Target, an IS110 family transposase from Pseudomonadota (possibly a single domain): MIGTLEEQIAGFRINALSIINRNQELREIFALITSMKGIAEASAIQLLGELLTMPDDLTIKQWVAYAGLDPRHFESGGSVVKQTRISKAGNRYIRQALYMPALVASRSEPHVAAYYKHLQEKRGLLKIQALCAVMRKILHAIYGMLRSKQPFDGRMFFRMETT

Starting design, a 93-residue minibinder: SPFSEEELEFQVEILMDLLELMEYHGLDDEDFEKILARHFPDLEFLREVIKVLKRARREVKDPEEAKIISRVIRIIKSFLRKNGFDADDDDDD

The site is largely helical, with a hydrophobic patch around target Tyr99, Met100 and Leu103 bordered by the basic target residues Arg92, Arg95, Arg107 and Lys127. The binder meets it mainly with helices 1 and 2. All structures and binding effects are computed estimates, and none has been tested experimentally. Each design is compared with the parent sequence, the best one up to that point.

Together, Tyr24Asn and Asp42Gly are expected to weaken binding greatly. Binder Tyr24 packs against target Ile128 and Cys132, whereas the small, polar Asn keeps only Ile128. Gly42 removes a negative charge near target Glu6, but any relief is apparently outweighed, perhaps by the missing ring.

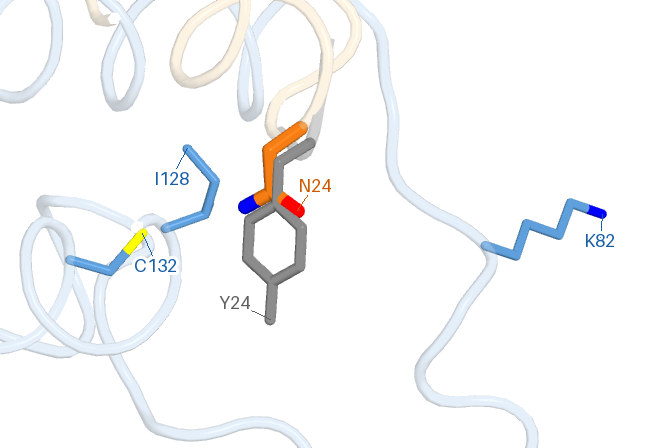
Tyr24Asn near target Ile128 and Cys132, with the old side chain gray, the new one orange and target residues blue. Dashes in these pictures mark polar contacts in a single prediction; the description keeps to bonds found in a majority of the models.

Once Asp17Tyr, Ile35Val and Leu43Ile are introduced, the predicted interaction weakens sharply. The variant has no reliable placement, so its contacts cannot be read. Tyr cannot reproduce the salt bridges from binder Asp17 to target Arg107 and Lys127, and Val offers less bulk toward target Tyr99 and Met100, but the cause is unresolved.

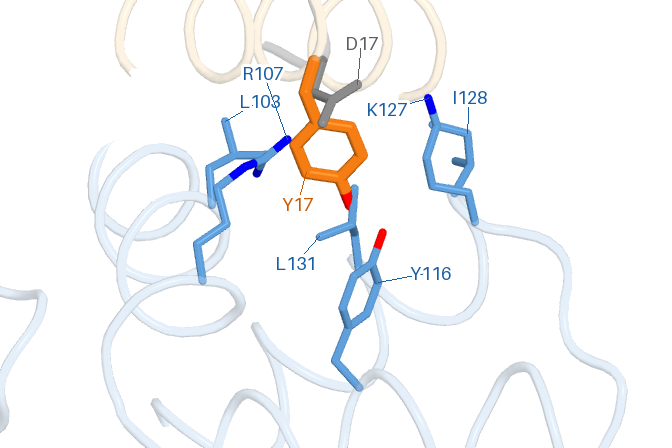
Asp17Tyr overlaid on the parent pose, with target Leu103, Arg107 and Lys127.

According to the model, Glu44Gly likely diminishes binding. Binder Glu44 only grazes target Ile2 and Glu6, and Gly makes no lasting contact, so the interface offers little explanation. Glycine may instead destabilize binder helix 3.

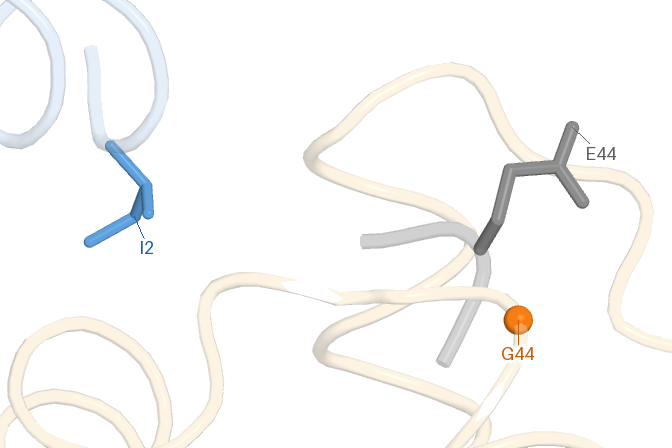
Glu44Gly near target Ile2.

Predicted affinity for the Asp17Glu/Leu21Val/Glu23Ala variant falls steeply. Binder Glu17 retains the salt bridge to target Arg107 but merely packs against Lys127. The shorter binder Val21 keeps target Tyr99 and trades Met135 for Leu131, while position 23 stays off the interface. Poorer hydrophobic filling could contribute, though no substitution is isolated.

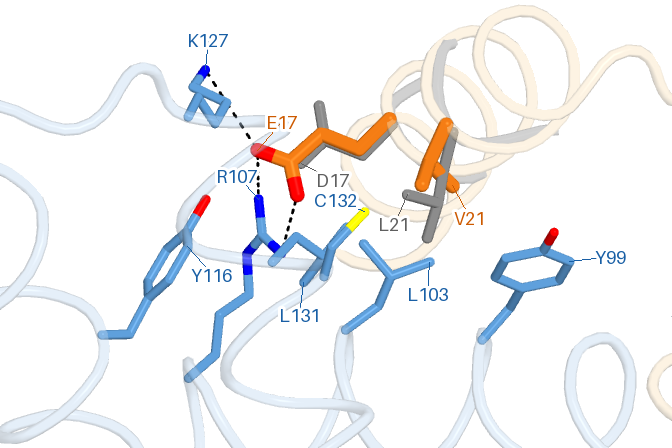
Asp17Glu and Leu21Val with target Tyr99, Arg107, Lys127 and Leu131.

The Glu20Trp/Asn83Val variant is predicted to associate far less readily than the parent sequence. Its position on the target is uncertain. In the parent, binder Glu20 pairs with target Lys127 and binder Asn83 lies against target Leu5. A bulky, neutral indole may be a poor substitute beside that lysine.

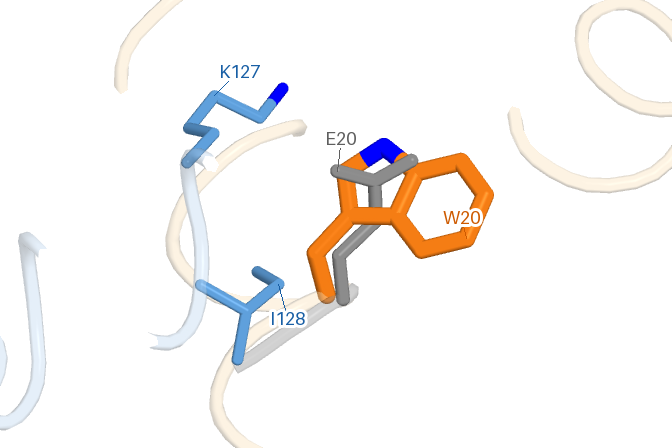
Glu20Trp overlaid on the parent pose, with target Lys127 and Ile128.

Leu27Ile with Arg38Glu is expected to weaken binding greatly. Binder residue 27 packs on target Tyr99 in either form. Binder Arg38 packs against and hydrogen-bonds to target Gln46, whereas Glu makes only a backbone hydrogen bond with target Arg13. The acid may suit this position poorly, although branching at 27 could also strain the binder loop.

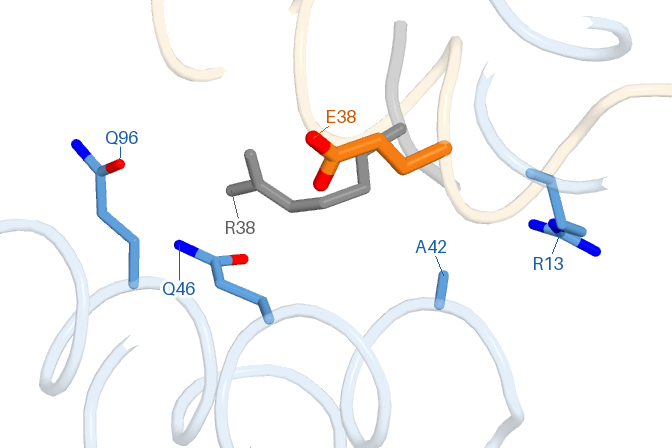
Arg38Glu with target Arg13, Ala42 and Gln46.

With Gly26Tyr, Pro41His and His39Arg in place, the modeled interaction weakens drastically, and no dependable pose emerges. Binder His39 normally sits against target Ala42, Ser43 and Met100, and binder Pro41 against target Ile9. Arg may fit poorly there, and replacing both a loop glycine and a loop proline could distort the binder.

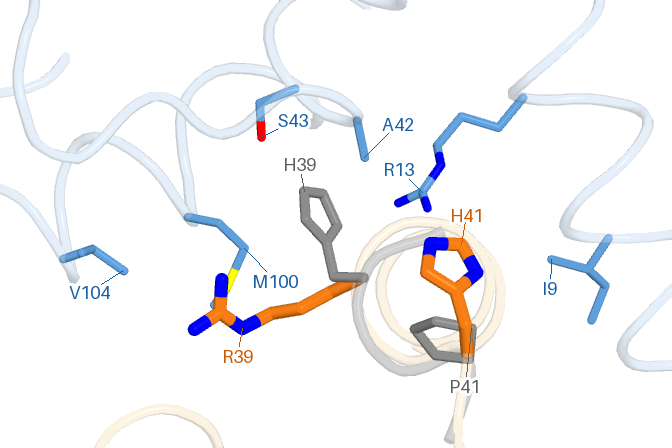
His39Arg and Pro41His with target Ile9, Ala42, Ser43 and Met100.

The model suggests that Ile14Val, His25Phe and Arg38Phe together enhance binding. The pose shifts. Binder Phe25 gives up the histidine's hydrogen bond to target Tyr99 and contact with Met135, but packs against Phe74, Arg95, Tyr99 and Cys132. Binder Phe38 spreads across target Ile9, Phe12, Arg13, Ala42 and Gln46, while binder Val14 loses target Arg107. Broader nonpolar burial by the two rings is a plausible explanation, and all three substitutions enter the parent sequence.

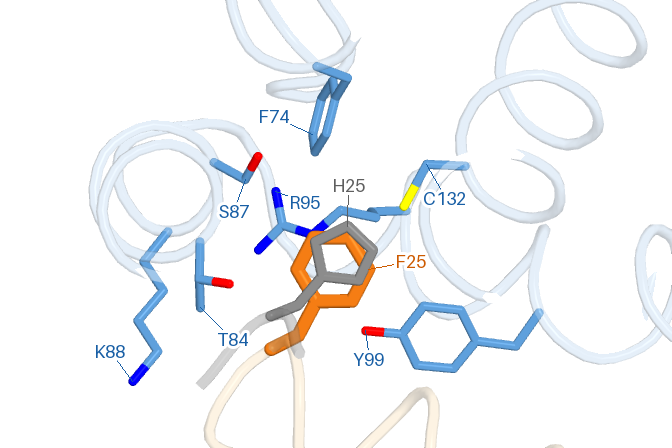
His25Phe with target Phe74, Arg95, Tyr99 and Cys132.

Predicted affinity for the Lys34Arg/Phe85Val variant rises. Neither new side chain engages the target steadily in this model, and binder Asn83 loses a hydrogen bond to the backbone of target Glu6, so the contacts do not explain the gain. Both substitutions are carried forward.

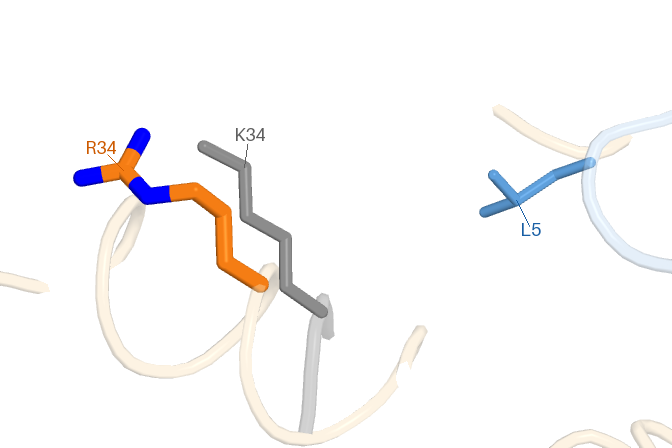
Lys34Arg near target Leu5.

The Glu13Asp variant is predicted to associate about as readily as the parent sequence. The salt bridge from binder Glu13 to target Arg107 gives way to a backbone hydrogen bond, and binder Val14 gains contact with that arginine. This ion pair appears dispensable, but the parent sequence keeps Glu13.

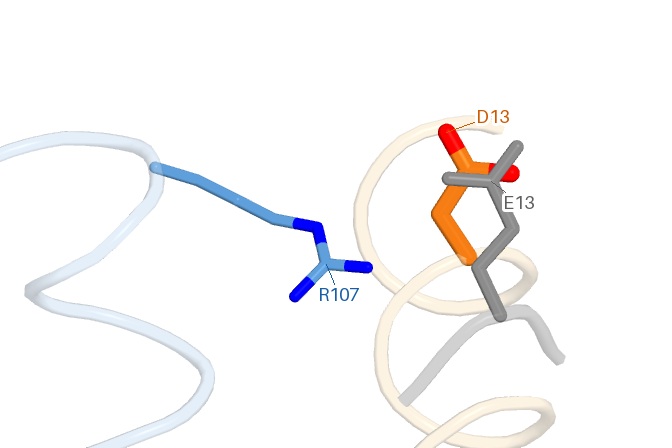
Glu13Asp with target Arg107.

Phe10Ile, Ile35Val and Phe79Tyr are jointly expected to weaken binding. Binder Phe10 rests on target Val104 and Arg107, whereas Ile only brushes Arg107. Binder Val35 still meets target Met100, and binder Tyr79 scarcely reaches the target. Loss of the ring at position 10 is the most visible candidate cause.

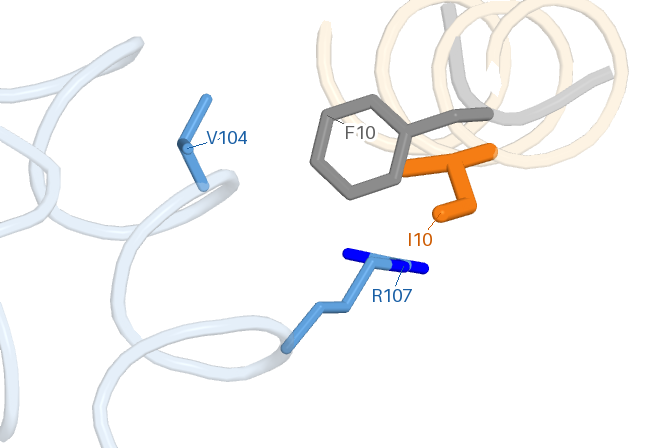
Phe10Ile with target Val104 and Arg107.

Once Leu27Asp is introduced, the predicted interaction strengthens. Binder Leu27 simply packs on target Gln96 and Tyr99; Asp hydrogen-bonds to both and forms a salt bridge with target Arg95. Nearby, binder Asp31 gains a hydrogen bond to target Gln96, and binder Arg34 packs on target Tyr93. A short carboxylate appears to satisfy polar groups that leucine can only cover. Asp27 joins the parent sequence.

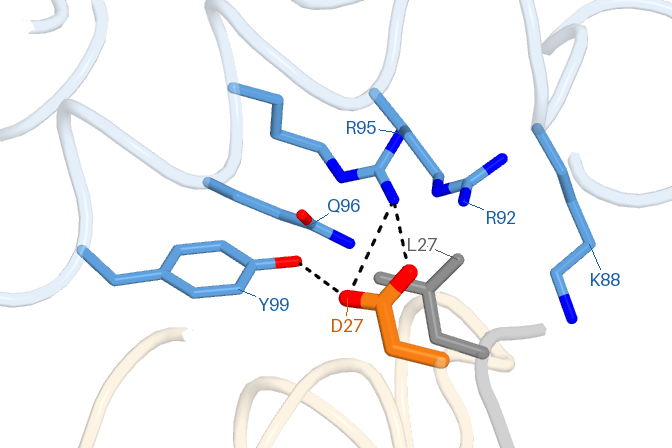
Leu27Asp with target Arg95, Gln96 and Tyr99.

In the model, Arg34Leu with Phe38Tyr has little effect on binding. Binder Leu34 gives up contacts with target Tyr93 and Gln96 but also removes a positive charge near Arg92. Binder Tyr38 keeps target Ile9 and the backbone hydrogen bond with Arg13, losing Phe12 and Gln46. Added packing, including binder Ile35 on target Met100, may compensate. Neither substitution is retained.

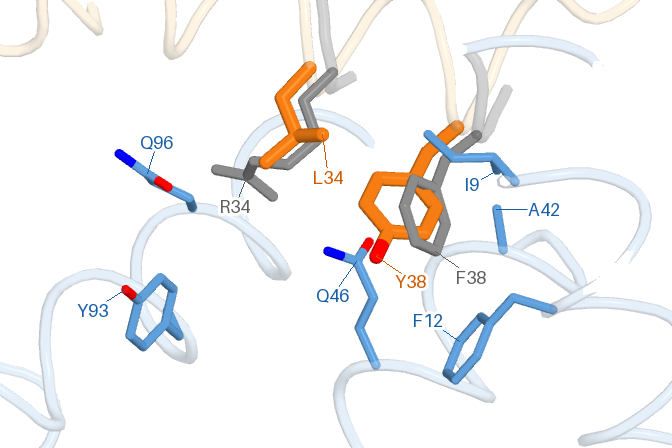
Phe38Tyr and Arg34Leu with target Ile9, Phe12, Tyr93 and Gln96.

Predicted affinity for the Glu20Gln/Leu21Phe/Tyr24Arg variant goes down. Binder Phe21 extends its packing to target Leu131 and Cys132, but Gln20 loses the salt bridge to target Lys127, and Arg24 keeps target Ile128 while leaving Phe74 and Cys132. As with Asn24, removing the ring accompanies a poorer prediction, again alongside other changes.

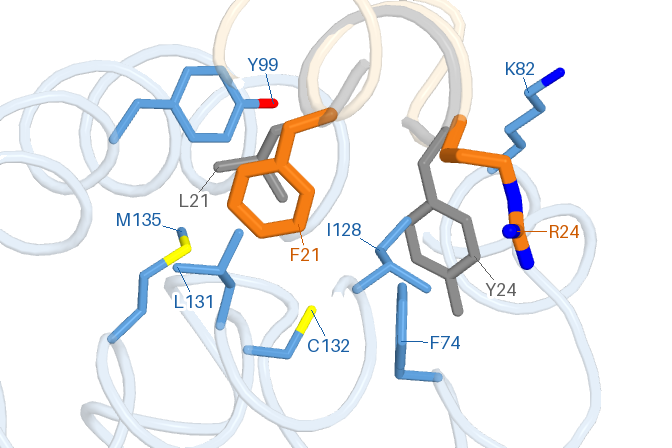
Leu21Phe and Tyr24Arg with target Phe74, Tyr99, Ile128 and Cys132.

The Asp17Ser variant is expected to associate about as readily as the parent sequence. A hydrogen bond to target Lys127 replaces the salt bridges to Arg107 and Lys127. Charge at binder position 17 therefore seems optional, perhaps because binder Glu13 and Glu20 serve the same basic residues. Asp17 stays.

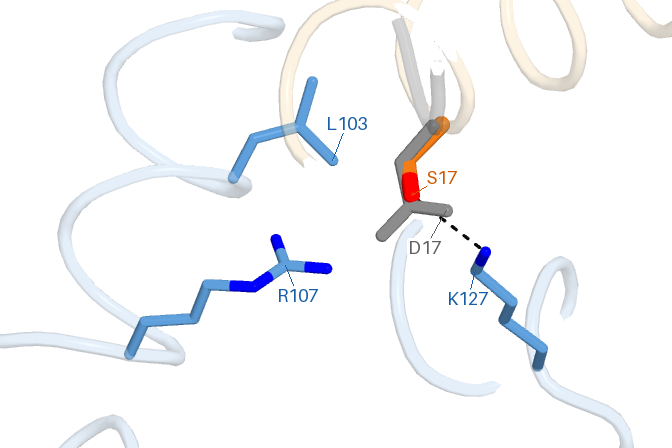
Asp17Ser with target Leu103, Arg107 and Lys127.

His39Gln is predicted to leave binding essentially unchanged. Binder Gln39 still packs on target Met100 and exchanges packing on Ala42 and Ser43 for a hydrogen bond to Ser43. A neutral polar side chain of similar size seems adequate, and His39 remains in the parent sequence.

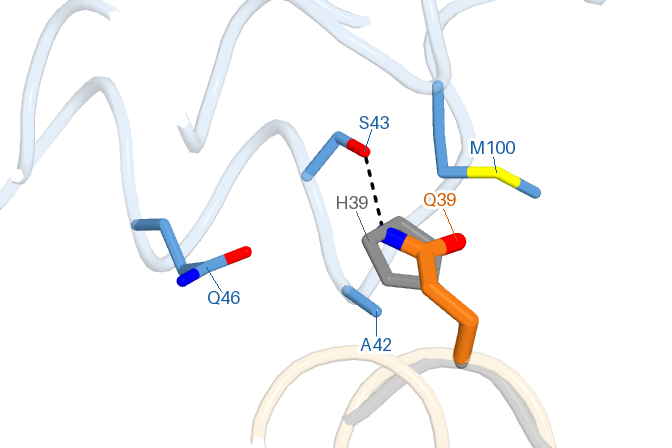
His39Gln with target Ala42, Ser43 and Met100.

With Val14Ile and Phe38Met introduced, the modeled interaction persists at about the same strength. Binder Ile14 reaches target Val104 and Arg107, while binder Phe10 loses Val104. Binder Met38 packs on target Ile9, Arg13 and Ala42, losing Phe12 and Gln46. Unless the effects cancel, position 38 needs hydrophobic bulk more than a ring. The parent sequence is unchanged.

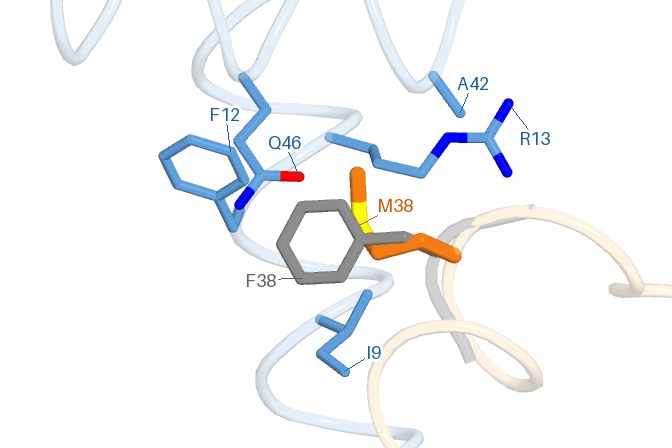
Phe38Met with target Ile9, Phe12, Arg13 and Ala42.

The model indicates that Asp17Pro with Lys82Phe greatly diminishes binding. Neither new residue holds a contact, the pose shifts, and binder Arg34 and Phe40 lose their grip on target Tyr93, Gln96 and Met100. Since Ser17 is tolerated, the missing charge is an unlikely explanation. Proline may disrupt binder helix 1, although Phe82 could contribute.

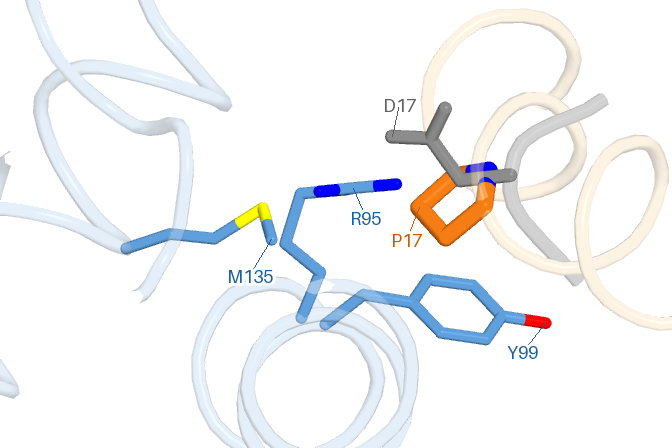
Asp17Pro, with the earlier binder overlaid on the new pose, and target Arg95, Tyr99 and Met135.

The best design carries Ile14Val, His25Phe, Leu27Asp, Lys34Arg, Arg38Phe and Phe85Val. It is predicted to bind far better than the starting design, with a confidently modeled interface.

Final design: SPFSEEELEFQVEVLMDLLELMEYFGDDDEDFERILAFHFPDLEFLREVIKVLKRARREVKDPEEAKIISRVIRIIKSFLRKNGVDADDDDDD

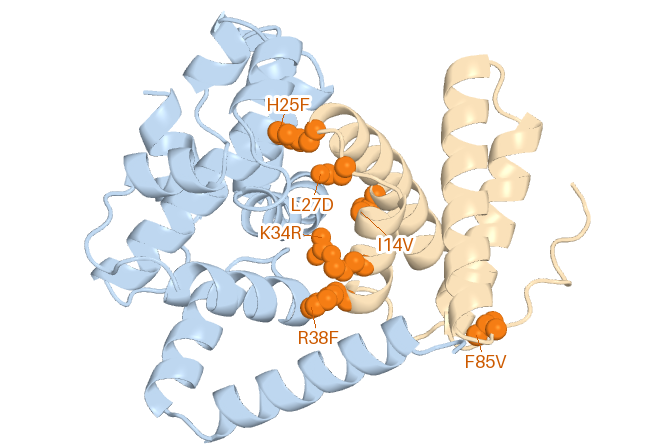
The final complex, with the target pale blue, the binder pale orange and side chains that differ from the start as orange spheres.

The predictions favor a nonpolar face on binder helix 1, with Val or Ile at 14 and Leu at 18 and 21 covering target Tyr99, Met100, Leu103 and Met135. They favor aromatic rings at binder position 10, against target Val104 and Arg107, and at 24 and 25, against target Phe74 and Cys132. Binder position 38 suits a large uncharged side chain (Phe, Tyr or Met) over target Ile9. These preferences rest largely on combined substitutions.

The best-isolated gain is Asp at binder position 27, facing target Arg95, Gln96 and Tyr99. Keeping binder Glu20 opposite target Lys127 also appears favorable, whereas binder positions 13, 17 and 39 accept Asp, Ser and Gln, respectively. The predictions argue against Gly at helical position 44 and, less directly, against Pro or Tyr at 17, Trp at 20, Val at 21, Glu at 38 and removal of the rings at 10 and 24.